# Design review: a nanobody against MntR

The starting design is a 125-residue nanobody that sets its CDR2 and CDR3 loops against a mostly helical surface of MntR, a bacterial transcriptional regulator. All structures and binding outcomes here are computed predictions, not measurements.

Target sequence: MQKSGEDYLEAVLALSEEHEKVRATDVALRLGVSKPSVNRAMKVLSQDGYIRQETYGDIHLTEKGKLKASQIYFRHKTLTSFLQEVLGVDPVIAEQDACLIEHDISSETMEKLASFLRSYQHK

Starting nanobody: QVQLQESGGGLVQPGGSLRLSCAASGFTFSNTNMSWVRQAPGEGREWVSYILPRGRTTYYADSVKGRFTIARDNVKNTLYLLMDSLKSDDTAVYYCARDWGGAYNISDLDYLDVWGQGTQVTVSS

This is the structural model for those sequences.
């Protein structure tokens, strides 16, 4: 399965929270993809200004990359929480479905869904 | 009860430093994104800084970049804002706030669901 650039950014953000250094091999392992696929994605993301890759292979999010990755992360978290907490979907299935939905949903729908979830959790 | 309580504000001269603290209770602090927000007299609220649950990833408004540092201690359930090189424009009430839903734009405050009471920072006027 081909991973989107957003999936790669989200992975880099998650790994950056877990470790001080992020390498292409860490990303490959997390996403279940080949290292050449990671290297190709990192070149594209670097050209778009989302990441910076050091000579020794360390991957860093730029300021632009951190902001974009956080939006993707929160979109994923909100969808997963909605599926689990509101709809009662099994956690494993909810995670898989959130991954499928998060790239195709409009920002307006996400904003309203997040607002609903916040009210539901704090009723 | 979900609660946030700021402390550490005060009067300081330009160029001075302060450390704000925010004590969190009533929720799993270590799983939560957190923000600092400030409100100057007669102004709207301005997002200042944001930190992810483990504290390795941080974000800053351009107005404070290089001068302010956000940090967290997940053992003590405490959020910090270390403010250096303070200017008169930094005079404001500073709030810590919990981000529950995230937003496409971190400076959009609508996703902050729990707020502290605030602590006043005054840079010599």
């Amino acid at each position: 399965m081909q991973k989107s650039g957003e999936d790669y950014l989200e992975a880099v953000l998650a790994l950056s929270e877990e470790h001080e250094k992020v390498r292409a091999t860490d990303v490959a392992l997390r996403l279940g993809v080949s290292k050449p696929s990671v290297n190709r994605a990192m070149k594209v993301l670097s050209q778009d200004g989302y990441i910076r890759q050091e000579t020794y292979g360390d991957i860093h999010l730029t300021e632009k990359g951190k902001l974009k990755a956080s939006q993707i992360y929160f979109r994923h978290k909100t969808l997963t929480s909605f599926l689990q907490e509101v709809l009662g979907v099994d956690p494993v299935i909810a995670e898989q479905d959130a991954c499928l939905i998060e790239h195709d949903i409009s920002s307006e729908t996400m904003e309203k869904l997040a607002s609903f979830l916040r009210s539901y959790q704090h009723k | 009860q979900v609660q946030l309580q700021e402390s550490g504000g005060g009067l300081v001269q330009p160029g001075g430093s302060l450390r704000l603290s925010c004590a969190a209770s009533g929720f799993t602090f270590s799983n939560t994104n957190m923000s600092w927000v400030r409100q100057a007299p007669g102004e709207g609220r301005e997002w200042v800084s944001y930190i992810l649950p483990r504290g390795r990833t941080t974000y800053y408004a351009d107005s404070v970049k290089g001068r302010f540092t956000i940090a967290r201690d997940n053992v003590k359930n405490t959020l910090y804002l270390l403010m250096d090189s303070l200017k008169s424009d930094d005079t404001a009430v500073y709030y810590c706030a919990r981000d529950w839903g995230g937003a496409y734009n971190i400076s959009d405050l609508d996703y902050l669901d729990v707020w502290g009471q605030g602590t006043q920072v005054t840079v010599s006027s």

Numbering is sequential along each chain, with no antibody scheme applied. CDR2 gathers around MntR's Leu13, Glu17 and Lys66, and framework Lys65 forms a salt bridge with target Glu63. CDR3 spreads over the target from Leu67 to Thr78 and from Ser107 to His122.

Every mutation is in the nanobody. Each mutant is built on the current lead, the best design so far, and its mutations carry forward only if it takes that place.

## 1. Leu52Lys/Thr58Asp

In CDR2, Leu52 rests against target Leu13 and Glu17, and the Thr58 backbone hydrogen-bonds to target Lys66. Upon Leu52Lys/Thr58Asp, the complex is predicted to form far less readily. The mutant cannot be placed reliably, so its contacts are unknown. A charge beside the target's leucine may be costly, but either mutation could be responsible.

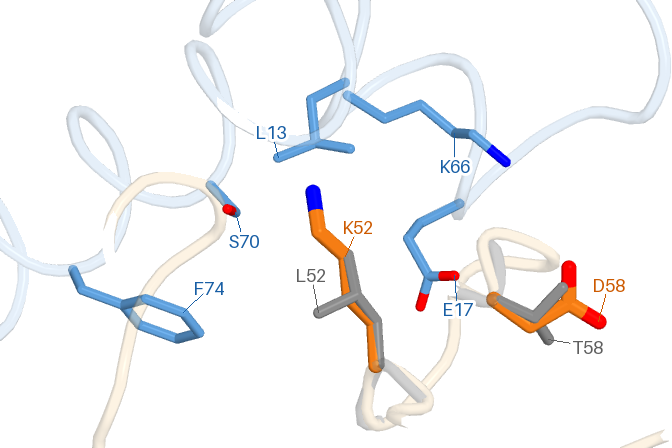
Leu52Lys/Thr58Asp laid onto the earlier pose, with old side chains gray, new ones orange, and target residues including Leu13, Glu17 and Lys66 blue. Each close-up shows one of several predicted models, with close polar atoms joined by dashes; some don't hold up in repeat predictions, and the text doesn't count them.

## 2. Thr57Val/Gly102Gln

Thr57 in CDR2 contacts target Leu13, Glu17 and Lys66, bonding to Glu17 through both backbone and hydroxyl. Gly102 in CDR3 grazes target Phe74. With Thr57Val/Gly102Gln, predicted binding comes out far stronger, and this mutant becomes the current lead.

Valine keeps the backbone bond and adds target Ser16, while the binder's Gly55 gains a backbone bond to target Glu17. Gln102 only brushes target Ser70 and Phe74. A methyl may suit the target's leucine better than a hydroxyl, though neither mutation is isolated.

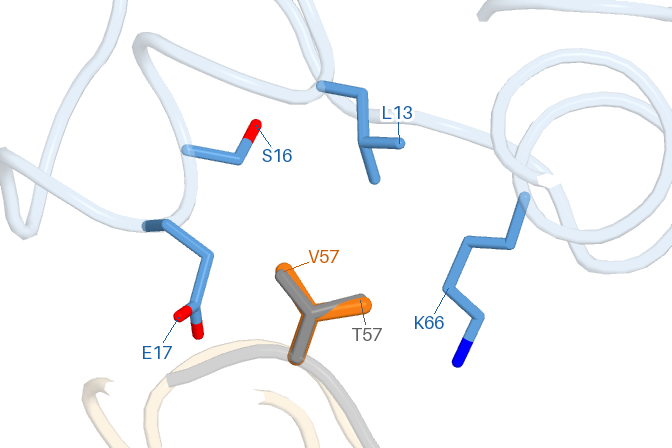
Thr57Val with target Leu13, Ser16, Glu17 and Lys66.

## 3. Gly101Leu/Ile106Pro

In CDR3, Gly101 now skims target Phe74, and Ile106 lies against target Leu67. Relative to the current lead, Gly101Leu/Ile106Pro makes the modelled interaction stronger, and both mutations are kept.

Leu101 meets target Phe74 and Lys77, Pro106 has no lasting contact, and the binder's Tyr104 shifts its packing from target Gln71 to Ser70. Added nonpolar surface, a stiffer loop or both could account for the gain.

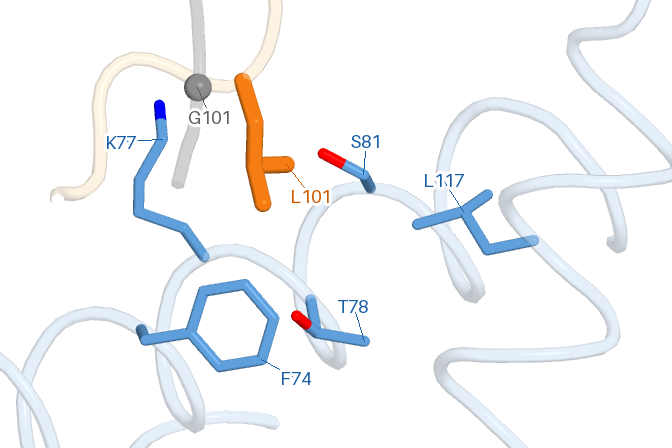
Gly101Leu near target Phe74, Lys77 and Thr78, with the old binder laid onto the new pose.

## 4. Tyr59Phe/Ala103Asn

Tyr59 in CDR2 touches target Lys66 and Ser70 and hydrogen-bonds to that lysine's backbone. Ala103 in CDR3 sits among target Tyr73, Phe74 and Lys77. Tyr59Phe/Ala103Asn weakens predicted binding.

Phe59 retains only packing against target Lys66, and Asn103 only against target Phe74. The missing hydroxyl and the reduced packing are both plausible causes.

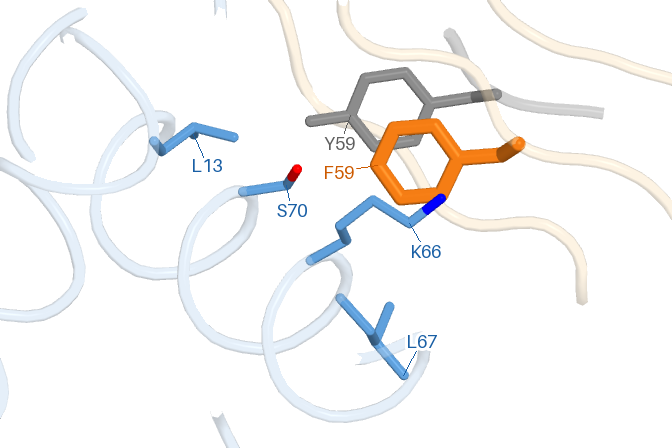
Tyr59Phe with target Lys66, Leu67 and Ser70.

## 5. Ala103Val/Asp113Asn

Ala103 contacts target Tyr73, Phe74 and Lys77, whereas Asp113, late in CDR3, has no stable partner on MntR. Upon Ala103Val/Asp113Asn, the complex is expected to form far less readily.

Val103 keeps the same neighbours, Asn113 stays unengaged, and the binder's Arg56 loses target Ser16. These small changes do not explain so large a drop.

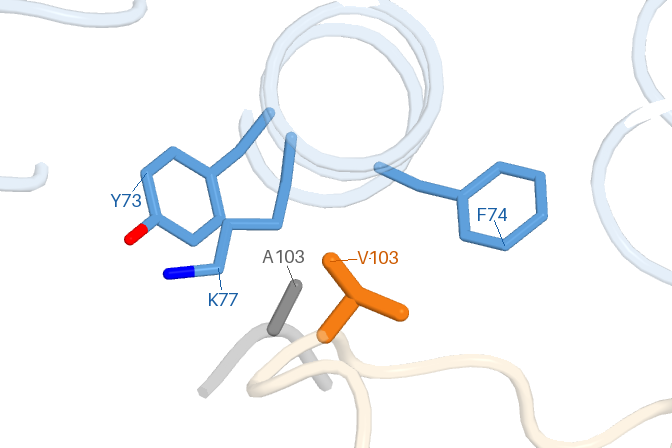
Ala103Val with target Tyr73, Phe74 and Lys77.

## 6. Arg56Asn/Asn105Ser

Arg56 in CDR2 stretches along target Ser16, Glu17, His19 and Glu20, and Asn105 in CDR3 touches target Phe74. With Arg56Asn/Asn105Ser, computed binding comes out far weaker than for the current lead.

Asn56 preserves the hydrogen bonds to target Glu17 but none of the packing, and Ser105 loses its hold. The shorter side chains probably lack reach, and a positive charge also disappears from beside an acidic patch.

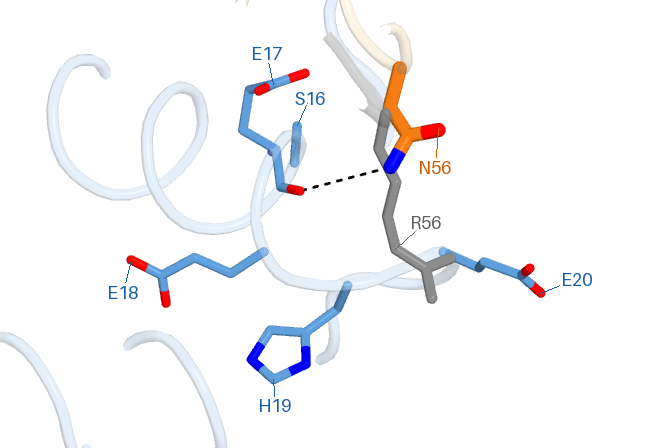
Arg56Asn with target Ser16, Glu17, His19 and Glu20.

## 7. Arg54Gly/Asn105Glu

Arg54 in CDR2 leans on target Glu17 and bonds to it through the backbone, while Asn105 touches target Phe74. Relative to the current lead, Arg54Gly/Asn105Glu makes the predicted interaction weaker.

Gly54 keeps only the backbone bond, and Glu105 finds no steady partner. Lost packing at either site, or a looser CDR2, may be the cost.

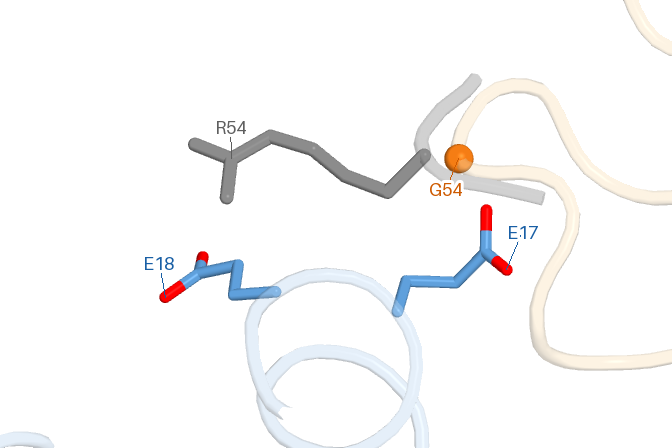
Arg54Gly with target Glu17 and Glu18.

## 8. Arg54Gly/Val57Thr

Arg54 lies against target Glu17, and Val57 against target Leu13, Ser16 and Glu17. Arg54Gly/Val57Thr greatly weakens modelled binding.

Thr57 regains its side-chain bond to target Glu17, but Gly54 loses its packing and the binder's Arg56 no longer bonds to that glutamate's backbone. Together with mutants 2 and 7, this suggests that valine suits position 57 better despite making fewer hydrogen bonds.

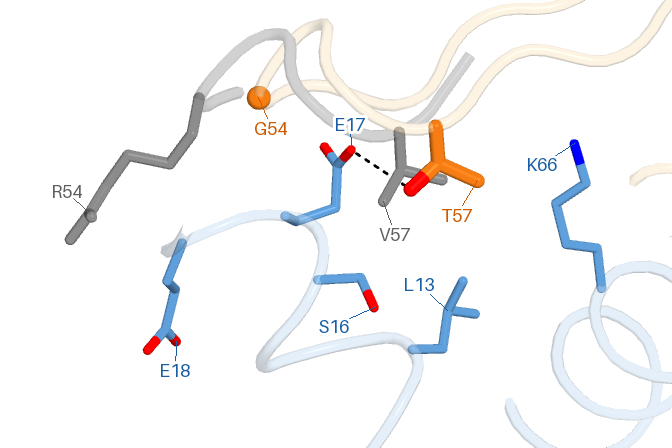
Arg54Gly/Val57Thr with target Leu13, Ser16, Glu17 and Lys66.

## 9. Asp99Val

Asp99, near the start of CDR3, makes no consistent contact with MntR. Upon Asp99Val, the complex is predicted to form more readily, and the mutant becomes the current lead.

Val99 does not engage the target either, but its neighbour Trp100 gains packing against target Ala114 and Arg118 and a hydrogen bond to target Gln121. The benefit is probably indirect, through the way the loop presents the tryptophan.

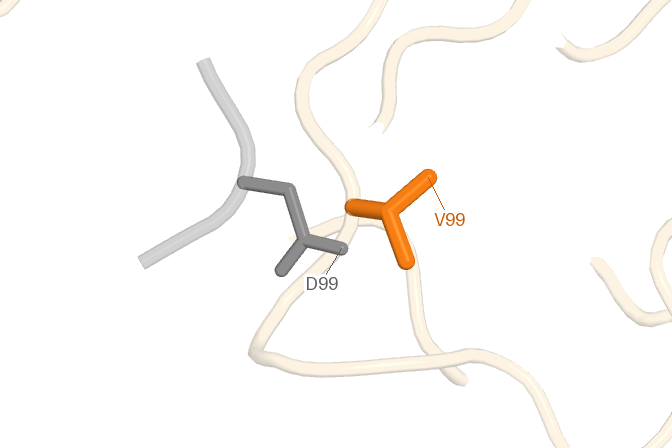
Asp99Val, with no target residue close enough to be drawn.

## 10. Leu52His

Leu52 sits against target Leu13 and Glu17. With Leu52His, predicted binding comes out weaker than for the current lead.

His52 keeps both contacts and even reaches target Tyr73, so lost contacts are not the explanation. A polar ring may simply match the target's leucine less well than an aliphatic side chain does.

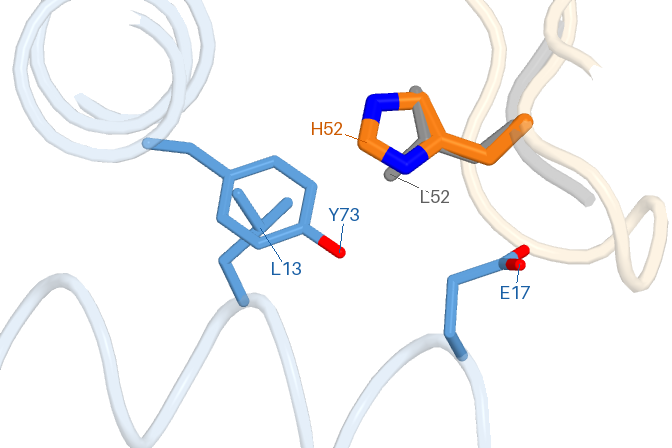
Leu52His with target Leu13, Glu17 and Tyr73.

## 11. Gln102Leu/Asp113Met

Gln102 now hydrogen-bonds to target Ser70 and lies across target Tyr73, Phe74 and Lys77, while Asp113 remains unengaged. Relative to the current lead, Gln102Leu/Asp113Met makes the computed interaction weaker.

Leu102 preserves the packing and Met113 reaches target His122. However, target Ser70 loses its bonds to binder positions 102 and 103 and its contact with the binder's Pro106. The glutamine amide may anchor this stretch of CDR3.

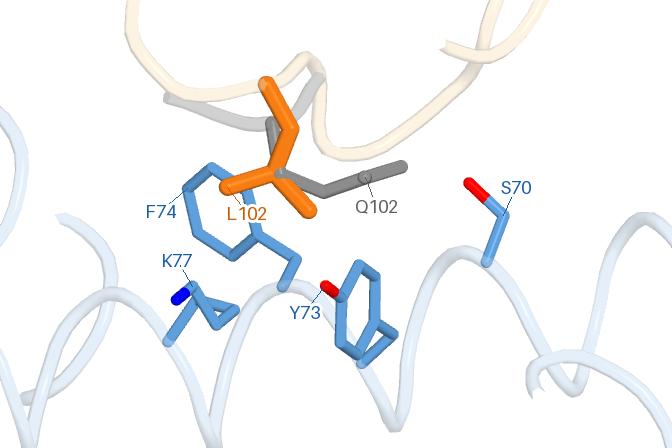
Gln102Leu with target Ser70, Tyr73, Phe74 and Lys77.

## 12. Pro53Asn/Ala103Tyr

Pro53 in CDR2 only grazes target Glu17, and the Ala103 backbone bonds to target Ser70. Pro53Asn/Ala103Tyr weakens predicted binding.

Asn53 gains a backbone bond to target Glu17, and Tyr103 trades target Ser70 for Phe74. Meanwhile the binder's Gly55 and Arg56 lose bonds to that glutamate, and its Lys65 salt bridge opens. The new contacts seem to come at the expense of established ones.

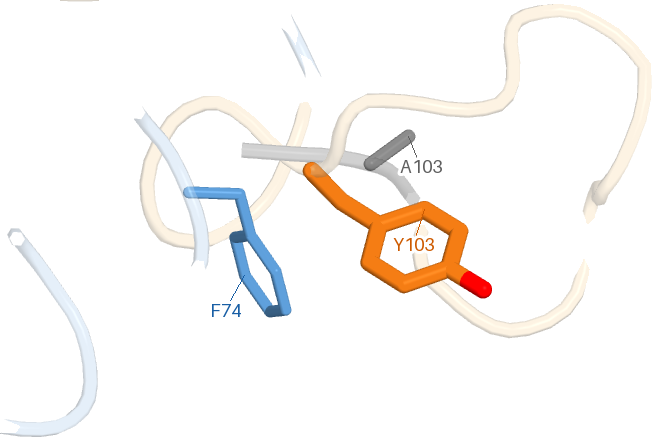
Ala103Tyr with target Phe74.

## 13. Asn105Asp

Asn105 now touches target Leu67 and hydrogen-bonds to target Gln71. Upon Asn105Asp, the complex is predicted to form about as readily, so the current lead stays.

Asp105 just skims target Leu67, and the binder's Tyr104 loses its backbone bond to target Ser70. These particular interactions appear to contribute little.

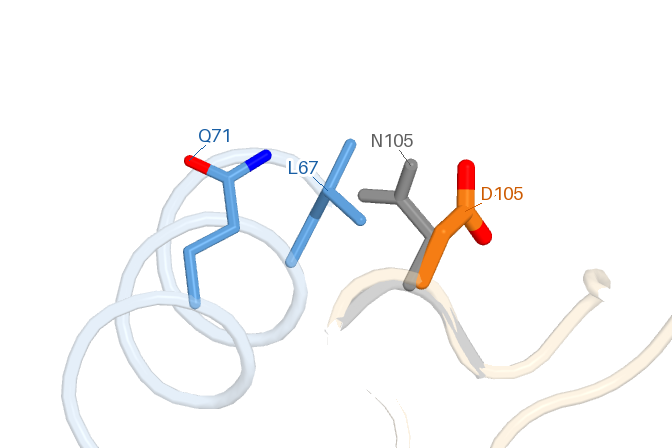
Asn105Asp with target Leu67 and Gln71.

## 14. Leu112Tyr

Leu112 in CDR3 has no persistent contact with MntR. With Leu112Tyr, modelled binding comes out far weaker than for the current lead.

Tyr112 also stays off the target, yet the binder's Gln102, Ala103 and Tyr104 all lose their bonds to target Ser70, which pairs with the binder's Tyr59 instead. The larger ring probably reshapes CDR3.

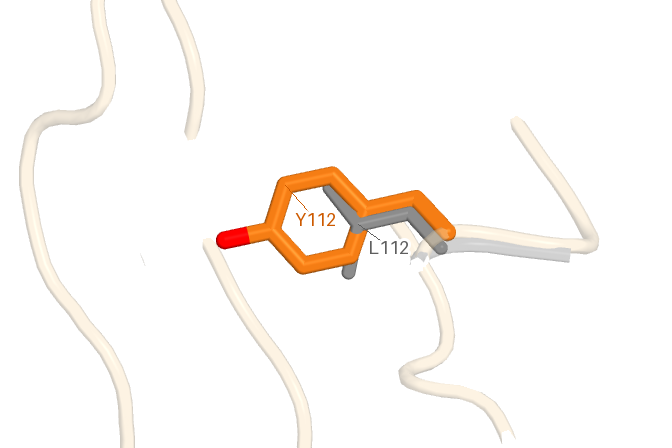
Leu112Tyr, with no target residue close enough to be drawn.

## 15. Tyr59Glu

Tyr59 rests on target Lys66 and hydrogen-bonds to its backbone. Relative to the current lead, Tyr59Glu makes the predicted interaction far weaker.

Glu59 forms a salt bridge with that lysine, but both it and the binder's Asp62 end up near target Glu63. The binder's Gln102 and Ala103 also lose their bonds to target Ser70. Charge repulsion and loss of the tyrosine likely outweigh the new ion pair.

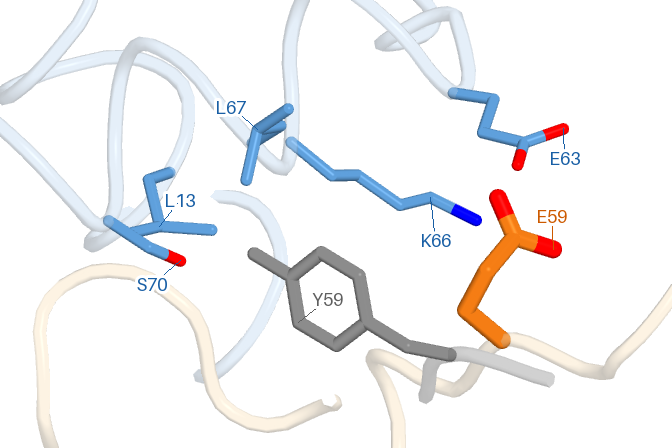
Tyr59Glu with target Glu63, Lys66 and Ser70.

## 16. Leu52Val/Gln102Leu

Leu52 contacts target Leu13 and Glu17, and Gln102 bonds to target Ser70 beside Tyr73, Phe74 and Lys77. Leu52Val/Gln102Leu sharply weakens computed binding.

Val52 falls short of target Leu13, Leu102 cannot make the side-chain bond, and binder residues 55 to 57 lose their backbone bonds to target Glu17. The drop exceeds that of mutant 11, which shares Gln102Leu, hinting that Leu52 helps seat CDR2.

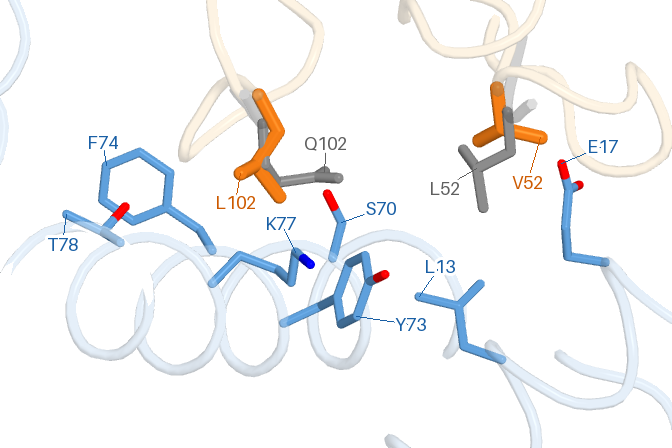
Leu52Val/Gln102Leu with target Leu13, Glu17, Ser70 and Phe74.

## 17. Arg56Tyr

Arg56 runs along target Ser16, Glu17 and His19 and bonds to the glutamate's backbone. Upon Arg56Tyr, the complex is expected to form less readily.

Tyr56 still touches target Glu17 and bonds through its own backbone, but the other contacts vanish. As with asparagine, the replacement apparently cannot match arginine's flexible reach and charge.

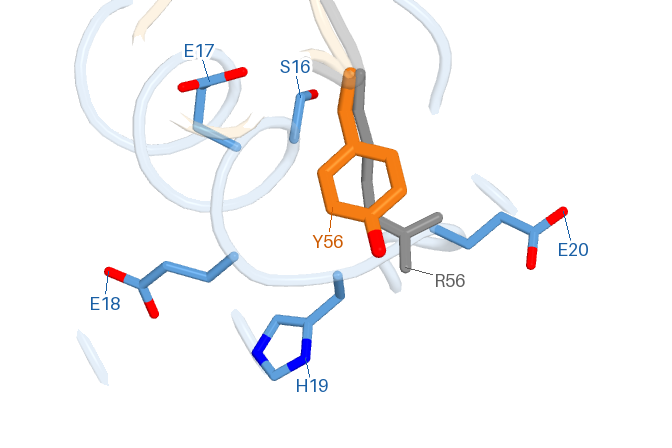
Arg56Tyr with target Ser16, Glu17, His19 and Glu20.

## 18. Val57His/Gln102Phe

Val57 nestles against target Leu13, Ser16 and Glu17, while Gln102 spans target Ser70, Tyr73, Phe74 and Lys77. With Val57His/Gln102Phe, predicted binding comes out far weaker than for the current lead.

His57 adds a hydrogen bond to target Ser16, and Phe102 touches target Ser70 without bonding. The binder's Gly55 bond and Lys65 salt bridge are lost, suggesting that the bulkier rings shift the fit.

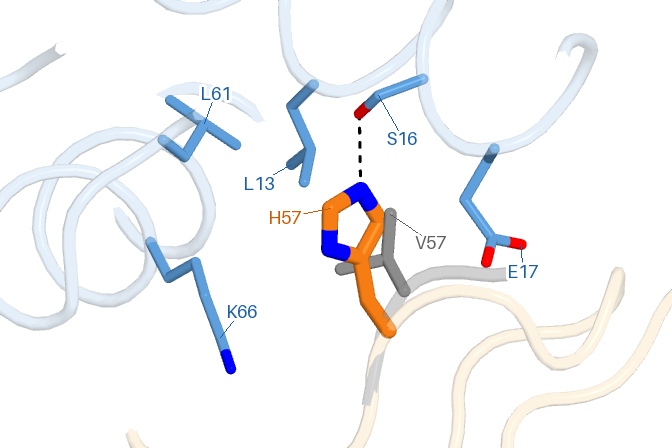
Val57His with target Leu13, Ser16 and Glu17.

## The final design and what MntR wants

The best design overall is mutant 9, which carries Thr57Val/Asp99Val/Gly101Leu/Gly102Gln/Ile106Pro. It is predicted to bind far more strongly than the start, and its interface is modelled with confidence.

Final nanobody: QVQLQESGGGLVQPGGSLRLSCAASGFTFSNTNMSWVRQAPGEGREWVSYILPRGRVTYYADSVKGRFTIARDNVKNTLYLLMDSLKSDDTAVYYCARVWLQAYNPSDLDYLDVWGQGTQVTVSS

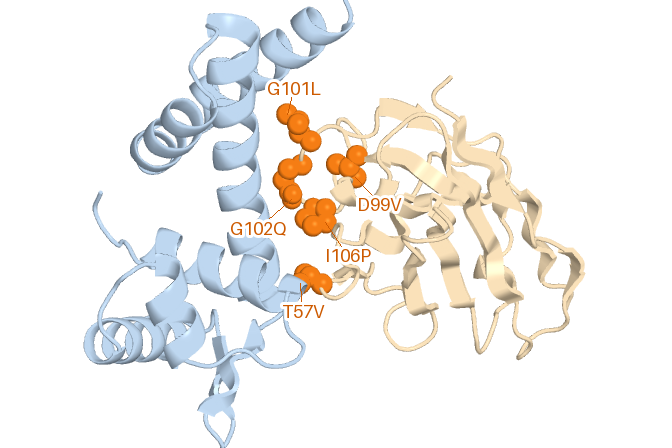
The whole final complex, with MntR pale blue, the nanobody pale orange and side chains that differ from the start as orange spheres.

The predictions favor a CDR2 whose backbone, from position 54 to 57, hydrogen-bonds to target Glu17. Supporting it are aliphatic Leu52 and Val57 against target Leu13, and a long, basic Arg56 reaching target His19. Tyr59 offers a ring and a hydroxyl to target Lys66, and framework Lys65 pairs with target Glu63.

In CDR3, they favor Gln102, which bonds to target Ser70 while covering target Tyr73, Phe74 and Lys77, and an aromatic Trp100 against the target helix from Ala114 to Gln121. Alanine is the safest choice at binder position 103, although its replacements all come paired with other mutations. The binder's Val99 and Leu112 appear to matter through loop shape, while its position 105 tolerates aspartate.

The predictions disfavor an acid at binder position 59, histidine at 52, and tyrosine at 56 or 112. More broadly, they argue against gaining a new contact at the price of the CDR2 bonds to target Glu17 or the bonds from binder positions 102 and 103 to target Ser70.